Engineer: The target is a STAS domain-containing protein from Rhodobacterales.

Target sequence: MTEPLVLQPKLDLPAAAPLAEALRGRLDGDVVLDGSQVTQIGALCLQVLLSAATSLRSKGHAMSLTNLSDKVVEQLAQMGFSPETLAEGRG

Starting antibody Fv, numbered sequentially along each chain: VH: EVQLVQSGAEVKKPGESLKISCKGSGYIFAFYAVGWVRQMPGKGLEWMGDILPLLEYITYSEKFKVQVTISADKSISTAYLQWSSLKASDTAMYYCARFFYGEGGSVYYGLDYWGQGTLVTVSS VL: DIVMTQTPLSLSVTPGQPASISCRSSQSLVDSDGDNRLHWYLQKPGQSPQLLIYKASNRYSGVPDRFSGSGSGTDFTLKISRVEAEDVGVYYCSQDLRGIITFGQGTKVEIK

Predicted complex (target, then binder):
């Protein structure tokens, strides 16, 4: 049973490298992301998540993104994503 | 435009180490996985493994995972393939190639840009 | 590993005539999205491989429309409607289902 990765509140430019590092250790299996603390997602962190989702699906694994607030879901929608399409690597 | 430029041909002896390189340009290098493909003289293509530089995520073919090391340096847009101890059977052409995302891509779809190849000759 | 088998391994064609290459996989190449994870490459003499067809039937950018791909599941075909001198080389099919990549043996196409 893989423990969820709890995402940081601000997924902004400084958070991109720590996020990539946290994901790197988990790419050998399914990944569950807990977005309960997230307040914003910047473009580079969005690209990190998309890249992870694409890599996982290409290798036969899944990513899921759970517990995002309605405010953050709306923010993603303005960028052309739903939590599902982001988690599937669909851009 | 997108280019992958590989390091030059190598002539080596058995037991020597080697690291060959593949520099990408014309795109955001870190965002696209780069694969290594071997072609032995007169033979077909064999995938050796790939790396996604952004995440430093490496996948190896079972055949090659104890034979070579794949790495990348995002700061200079370069992927590497290296051997700690070459064998005569490593004589081959080695290509790097970039994975293609396709329209609406949730997965990679084949290898759309290829380097020019690096010929490695290992002989006593 | 999924084994990819090409037939024929060698083909001599009169210029202007059609050519057809078969590729068969040891298991279905349909992914969870319903796409066939089968791609075609051409390696011209002395050159690196180049992508021709991806996902069984989609021509890559810049590939002439005389090239077409078809098939599904385990049986795939590459067709060249009228072979030109620049089409000589070795054609490979490839699968990348679940991120493990294998190639067919190659089909050498020559002009008679």
């Amino acid at each position: 049973m893989t423990e969820p990765l709890v995402l940081q509140p601000k997924l902004d430019l400084p958070a991109a490298a720590p996020l990539a590092e946290a994901l790197r250790g988990r790419l050998d299996g399914d990944v569950v992301l807990d977005g309960s603390q997230v307040t914003q997602i910047g473009a580079l962190c969005l690209q990190v998540l998309l890249s992870a989702a694409t890599s996982l699906r290409s290798k036969g694994h899944a990513m899921s993104l759970t517990n995002l607030s309605d405010k953050v879901v709306e923010q993603l929608a303005q960028m052309g994503f739903s939590p599902e399409t982001l988690a599937e690597g669909r851009g | 435009e997108v280019q992958l430029v590989q390091s030059g041909a190598e002539v080596k002896k058995p037991g020597e180490s080697l690291k060959i390189s593949c520099k990408g340009s014309g795109y955001i290098f870190a965002f696209y996985a780069v694969g290594w493909v071997r072609q032995m003289p007169g033979k077909g293509l064999e995938w050796m493994g790939d790396i996604l530089p952004l995440l430093e995520y490496i996948t190896y073919s079972e055949k090659f995972k104890v034979q070579v090391t794949i790495s990348a340096d995002k700061s200079i847009s370069t992927a590497y393939l290296q051997w700690s101890s070459l064998k005569a059977s490593d004589t081959a052409m080695y290509y790097c190639a970039r994975f293609f995302y396709g329209e609406g891509g949730s997965v990679y779809y084949g290898l759309d840009y290829w380097g020019q190849g690096t010929l490695v000759t290992v002989s006593s | 590993d999924i084994v990819m088998t090409q037939t024929p391994l060698s083909l001599s064609v009169t210029p202007g005539q059609p050519a057809s290459i078969s590729c068969r996989s040891s298991q279905s190449l349909v992914d969870s999205d319903g796409d066939n994870r089968l791609h075609w490459y051409l390696q011209k003499p002395g050159q690196s491989p180049q992508l021709l067809i991806y996902k069984a039937s989609n021509r890559y950018s810049g590939v002439p429309d005389r090239f077409s791909g078809s098939g599904s599941g385990t049986d795939f075909t590459l067709k060249i409607s009228r072979v030109e001198a620049e089409d000589v080389g070795v054609y490979y099919c490839s699968q990348d289902l679940r991120g493990i990549i294998t190639f067919g043996q190659g089909t050498k196409v020559e002009i008679k």

Analyst: All structures and binding effects here are computed estimates, with no experimental test behind them.

Engineer: The first trial is VH Y108N in CDR-H3. Tyr108 rests against target Ser58 and hydrogen-bonds to it through its own backbone. Is predicted binding enhanced?

Analyst: No, it is greatly diminished, so the starting design remains the parent. The variant has no reliable bound position. Asparagine keeps the backbone, which suggests that the ring matters.

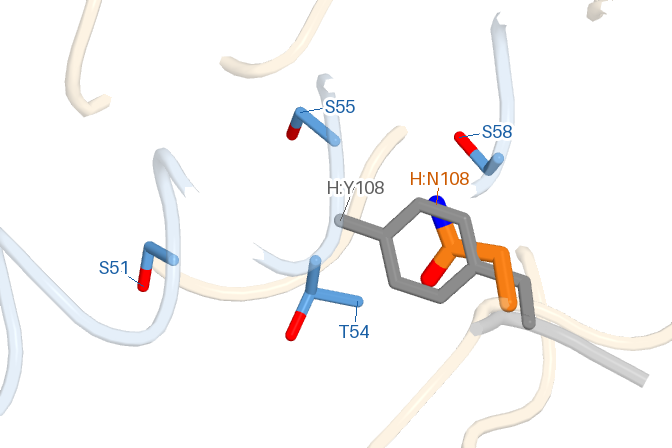
VH Y108N, with the old side chain gray, the new one orange, and target Ser51, Thr54, Ser55 and Ser58 blue. Dashes in these pictures mark polar contacts in a single prediction; only those that persist from model to model count as bonds in the text.

Engineer: Next are VH I28S in CDR-H1 and VL R98N in CDR-L3. Ile28 has no stable target contact, while Arg98 touches target Gly60. Does the variant retain less predicted affinity than the parent?

Analyst: No, it holds more, and both edits carry forward. Ser28 makes no stable contact either, and Asn98 still meets Gly60, so the contacts don't explain the gain.

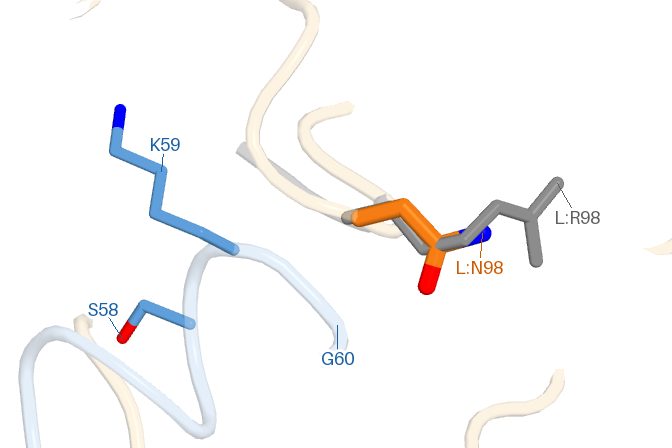
VL R98N beside target Ser58, Lys59 and Gly60.

Engineer: In this parent, VH Tyr101 in CDR-H3 has no consistent target contact. Would VH Y101K tighten or loosen the modelled grip?

Analyst: Loosen it sharply, so the parent stays. No convincing complex forms. The ring may support the loop in this parent, but the contacts give no explanation.

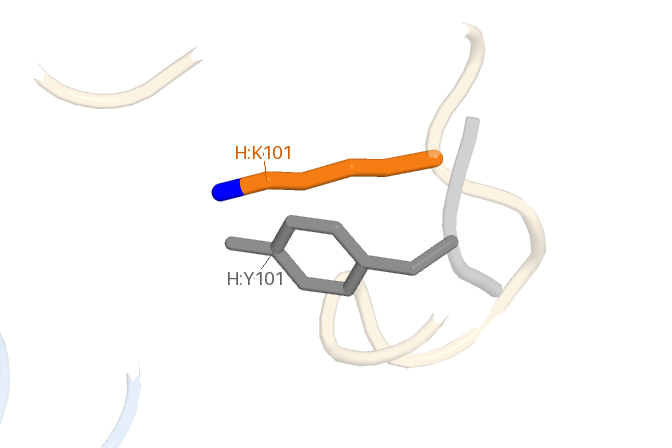
VH Y101K, with no target residue near enough to draw.

Engineer: Now VH Y32S in CDR-H1 comes with VH L54F in CDR-H2. Tyr32 lacks a lasting target contact, and Leu54 touches target Val48. Is predicted binding enhanced?

Analyst: Yes, enhanced, and this becomes the parent. Phe54 spans target Ala16, Ala20 and Val48, and the backbones of VH Phe54 and Leu55 hydrogen-bond to target Arg24. Ser32 stays unengaged. VL Asn98 loses its packing against target Gly60, and VL Gly99 its bond to target Lys59. The broader ring probably covers the small nonpolar helix residues better, though Y32S may contribute.

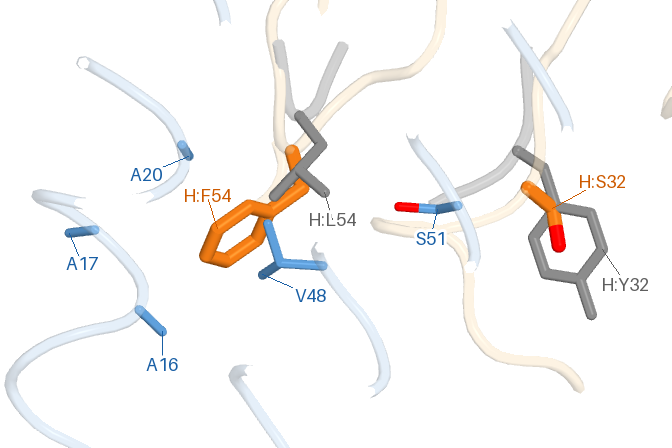
VH L54F and Y32S, with target Ala16, Ala17, Ala20, Val48 and Ser51.

Engineer: VL Gly99 in CDR-L3 shares a backbone-to-backbone hydrogen bond with target Ser58. Does VL G99W retain less predicted affinity than the parent?

Analyst: Yes, far less, and the edit is dropped. The antibody finds no dependable placement. Such a close backbone approach probably leaves no room for an indole ring.

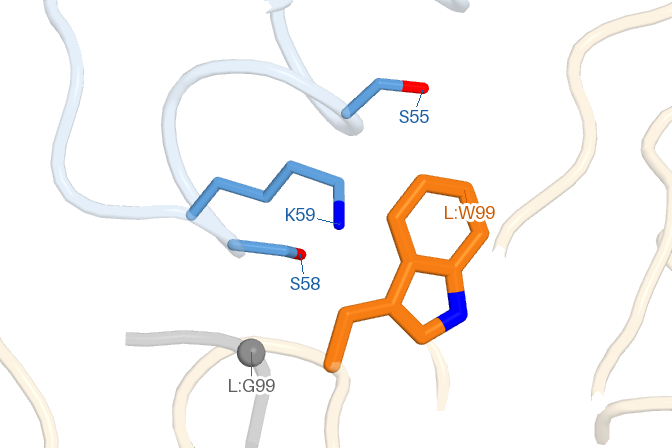
VL G99W near target Ser55, Ser58 and Lys59.

Engineer: VH Phe31 in CDR-H1 lies against target Leu44, Gln47, Val48 and Ser51, and VH Glu56 in CDR-H2 against target Arg24. Would F31I with E56D tighten or loosen the modelled grip?

Analyst: Loosen it greatly, so neither is kept. The binding arrangement becomes uncertain. Isoleucine lacks a flat face to lay along the helix, and aspartate keeps the charge but has less reach. Either could be responsible.

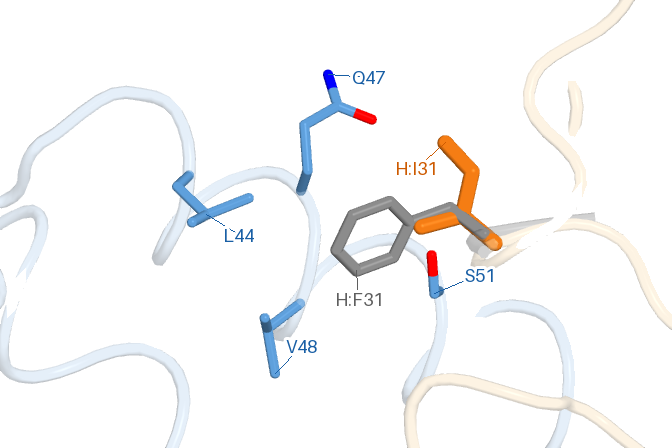
VH F31I with target Leu44, Gln47, Val48 and Ser51.

Engineer: Take VH F54L with VL D33N. Phe54 contacts target Ala16, Ala20, Val48 and Arg24, while Asp33 in CDR-L1 forms a salt bridge with target Arg57. Is predicted binding enhanced?

Analyst: No, diminished, and the parent stands. Leu54 reaches only Val48, and both VH backbone bonds to Arg24 disappear. Asn33 offers Arg57 a neutral hydrogen bond. Reduced packing, lost charge pairing or both probably outweigh a regained bond from VL Gly99 to target Lys59.

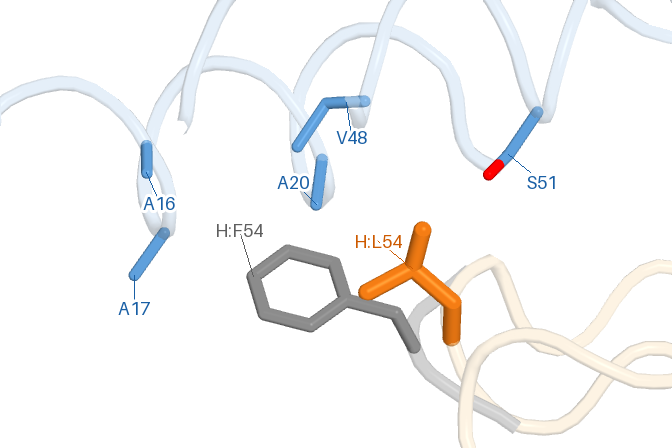
VH F54L among target Ala16, Ala17, Ala20, Val48 and Ser51.

Engineer: VL Asn98 only grazes target Ser58, Lys59 and Gly60, while VL Gly99 bonds to the Ser58 backbone. Does N98G with G99R retain less predicted affinity?

Analyst: Yes, much less, and both are discarded. No trustworthy complex emerges. Arginine may crowd position 99 as tryptophan would, though the new glycine could also make the loop too flexible.

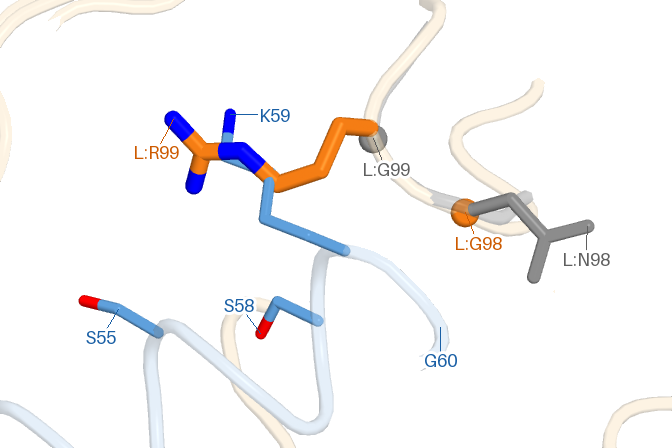
VL N98G and G99R overlaid on the parent's pose, with target Ser55, Ser58, Lys59 and Gly60.

Engineer: In CDR-H2, VH Tyr57 touches target Leu27, Ser55 and Lys59 and hydrogen-bonds to the Leu27 backbone. VH Thr59 touches and hydrogen-bonds to that same lysine. Would Y57L with T59Y tighten or loosen the modelled grip?

Analyst: Loosen it severely, leaving the parent in place. The variant cannot be placed with confidence. Leucine has no hydroxyl to offer Leu27, and tyrosine may be too bulky beside Lys59, but their effects aren't separated.

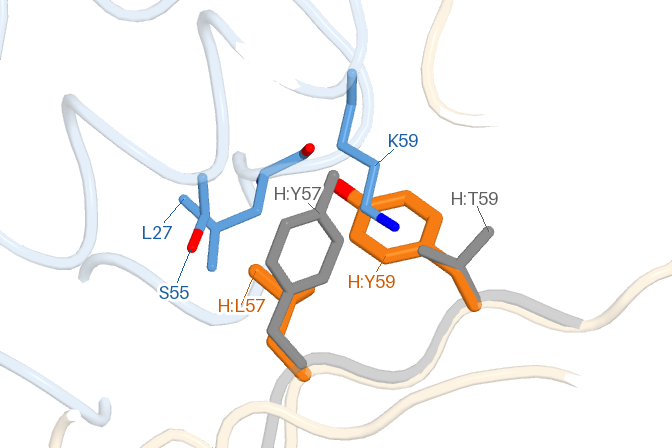
VH Y57L and T59Y overlaid on the parent's pose, with target Leu27, Ser55 and Lys59.

Engineer: Next, VH F54L pairs with VH V107E. Phe54 covers the target's Ala16, Ala20 and Val48 patch, and Val107 in CDR-H3 leans on target Arg57 and Ser58. Is predicted binding enhanced?

Analyst: No, it is heavily diminished, and neither carries forward. There is no clear binding mode. Beyond the loss of the ring, burying a charge where valine fits may be costly, even near an arginine.

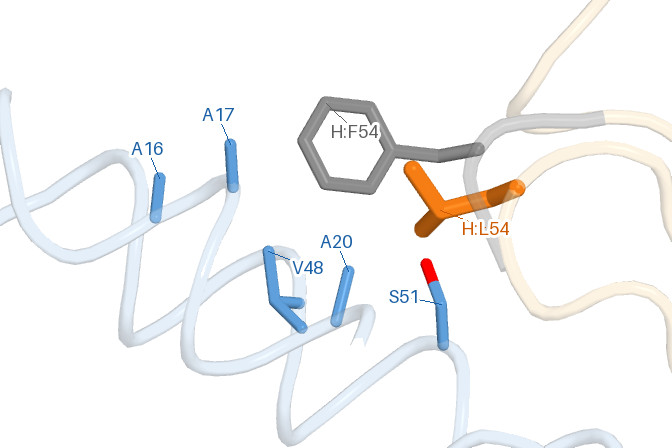
VH F54L beside target Ala16, Ala20 and Val48.

Engineer: VL Ile101 in CDR-L3 makes no persistent target contact. Does VL I101W retain less predicted affinity than the parent?

Analyst: Yes, it retains less, so isoleucine stays. Tryptophan doesn't engage the target either, but VH Ser106 loses target Arg90, and target Ser58 loses its packing with VH Val107 and its bond to the VH Tyr108 backbone. The added bulk may displace CDR-H3.

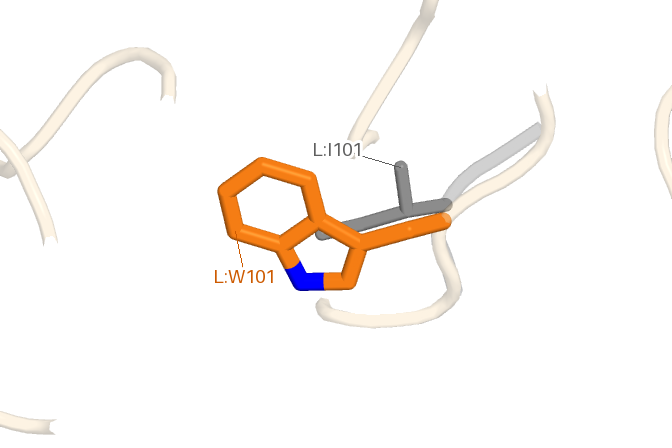
VL I101W, with no target residue close enough to show.

Engineer: VH Tyr108 packs against and bonds to target Ser58, while VL Asn98 skims target Ser58 through Gly60. Would VH Y108E with VL N98S tighten or loosen the modelled grip?

Analyst: Loosen it a great deal, and the parent is unchanged. Glu108 holds no stable contact, and Ser98 skims the same stretch. VH Ser106 loses target Arg90, though VL Gly99 gains a bond to target Lys59. Given Y108N, the missing ring is the likelier cause.

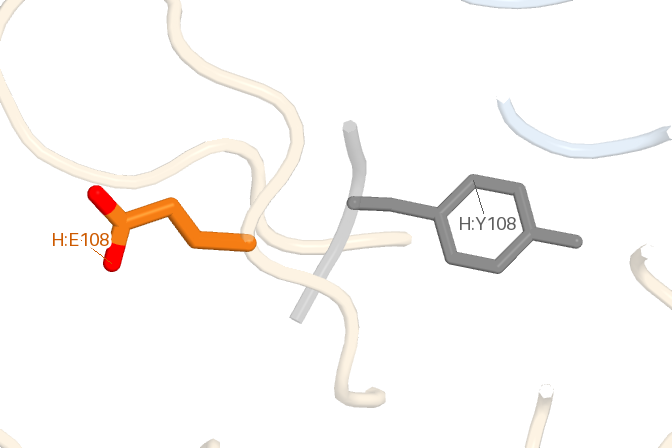
VH Y108E, with the parent overlaid on the variant's pose and no target residue near enough to draw.

Engineer: Consider VH F54L with VH G105Y. Phe54 sits on target Ala16, Ala20 and Val48, and Gly105 in CDR-H3 brushes target Thr54, Gly89 and Arg90. Is predicted binding enhanced?

Analyst: No, diminished, so both are set aside. Leu54 loses Ala16, and Tyr105 brushes only Gly89. Both VH backbone bonds to target Arg24 go, as does the VH Ser106 contact with Arg90, while VL Gly99 gains a bond to target Lys59. Leucine again seems to fill the patch less well, though G105Y may share the cost.

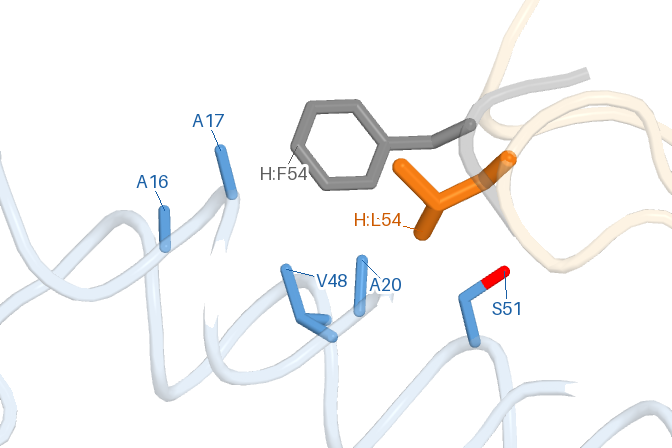
VH F54L with target Ala16, Ala17, Ala20 and Val48.

Engineer: VL G99D replaces the glycine bonded to the target's Ser58 backbone. Does it retain less predicted affinity?

Analyst: Yes, far less, and glycine stays. No credible complex appears. Aromatic, basic and acidic replacements all fare poorly, suggesting a need for glycine's small size or backbone freedom.

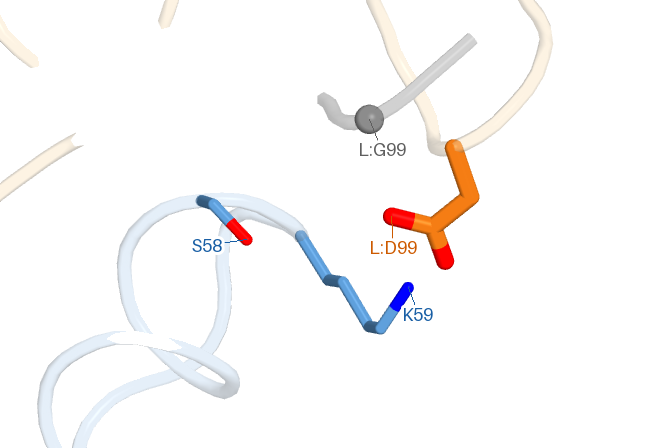
VL G99D beside target Ser58 and Lys59.

Engineer: VH Tyr57 bonds to target Leu27 and lies against it, Ser55 and Lys59. VL Asn98 lightly touches target Ser58 through Gly60. Would VH Y57L with VL N98R tighten or loosen the modelled grip?

Analyst: Loosen it, so the parent holds. Leu57 keeps only the Leu27 packing, and Arg98 stays peripheral. VH Ser106 gains a backbone bond to target Thr54, while VH Val107 loses target Ser58. Losing tyrosine's reach and hydroxyl is a plausible cause, though N98R may contribute.

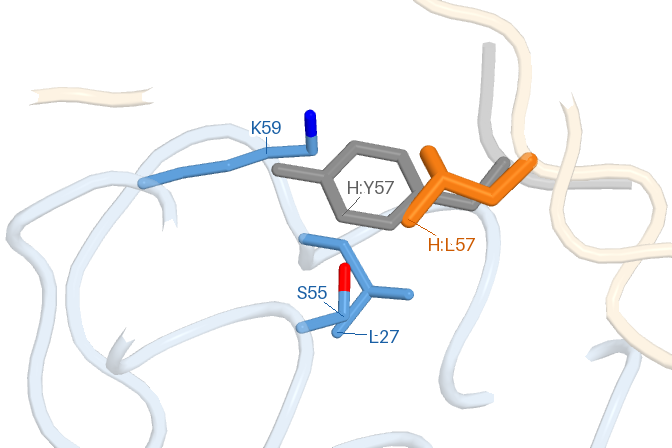
VH Y57L near target Leu27, Ser55 and Lys59.

Engineer: In the current parent, VH Tyr101 rests on target Thr54. Is predicted binding enhanced by VH Y101K here?

Analyst: Yes, greatly enhanced, and the edit is kept. Lys101 still lies against Thr54, and hydrogen-bonds to it and to the backbones of target Gly89 and Gly91. Its long, positively charged side chain probably suits those oxygens. The same edit fares badly before VH Y32S and L54F, so that pair may seat the antibody where lysine can reach its partners.

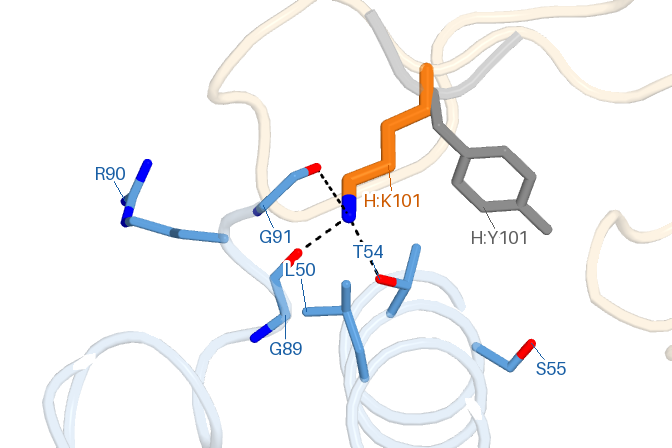
VH Y101K with target Leu50, Thr54, Ser55, Gly89, Arg90 and Gly91.

Engineer: Which design is best overall?

Analyst: The one carrying VH I28S, Y32S, L54F and Y101K with VL R98N. It is predicted to bind far better than the start, with a confidently modelled interface.

Its sequence: VH: EVQLVQSGAEVKKPGESLKISCKGSGYSFAFSAVGWVRQMPGKGLEWMGDILPFLEYITYSEKFKVQVTISADKSISTAYLQWSSLKASDTAMYYCARFFKGEGGSVYYGLDYWGQGTLVTVSS VL: DIVMTQTPLSLSVTPGQPASISCRSSQSLVDSDGDNRLHWYLQKPGQSPQLLIYKASNRYSGVPDRFSGSGSGTDFTLKISRVEAEDVGVYYCSQDLNGIITFGQGTKVEIK

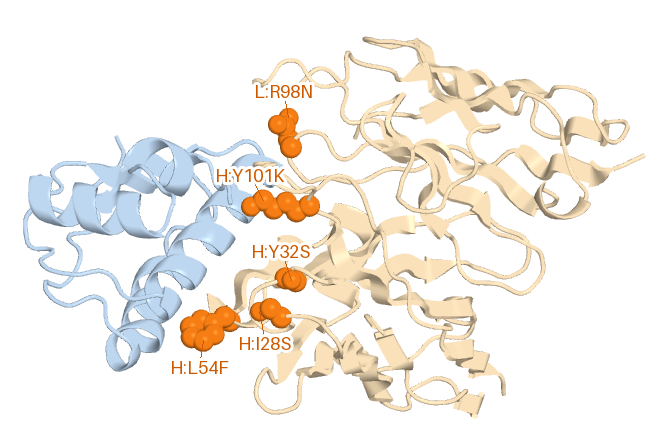
The whole final complex, with the target pale blue, the binder pale orange and side chains that differ from the start as orange spheres.

Engineer: What does this target want from a binder?

Analyst: The predictions favor aromatic rings along its helices: VH Phe31 over target Leu44, Gln47, Val48 and Ser51, VH Phe54 on the alanine-rich patch, VH Tyr57 between target Leu27 and Lys59, and VH Tyr108 against target Ser58. Of these, only Tyr108 is edited alone.

Around them, they favor complementary charges, with VH Asp50 at target Lys59, VH Glu56 at target Arg24, and VL Asp33 at target Arg57 and Arg90. They also favor a compact, nonpolar VH Val107, and VL Gly99 for a close backbone approach. VH Lys101 is favored for reaching the target's C-terminal backbone, but only in the design that has VH Ser32 and Phe54.

They argue against shrinking those rings, weakening the charge pairs, giving VL position 99 a side chain, or adding bulk at VL position 101, even though it makes no direct contact that lasts.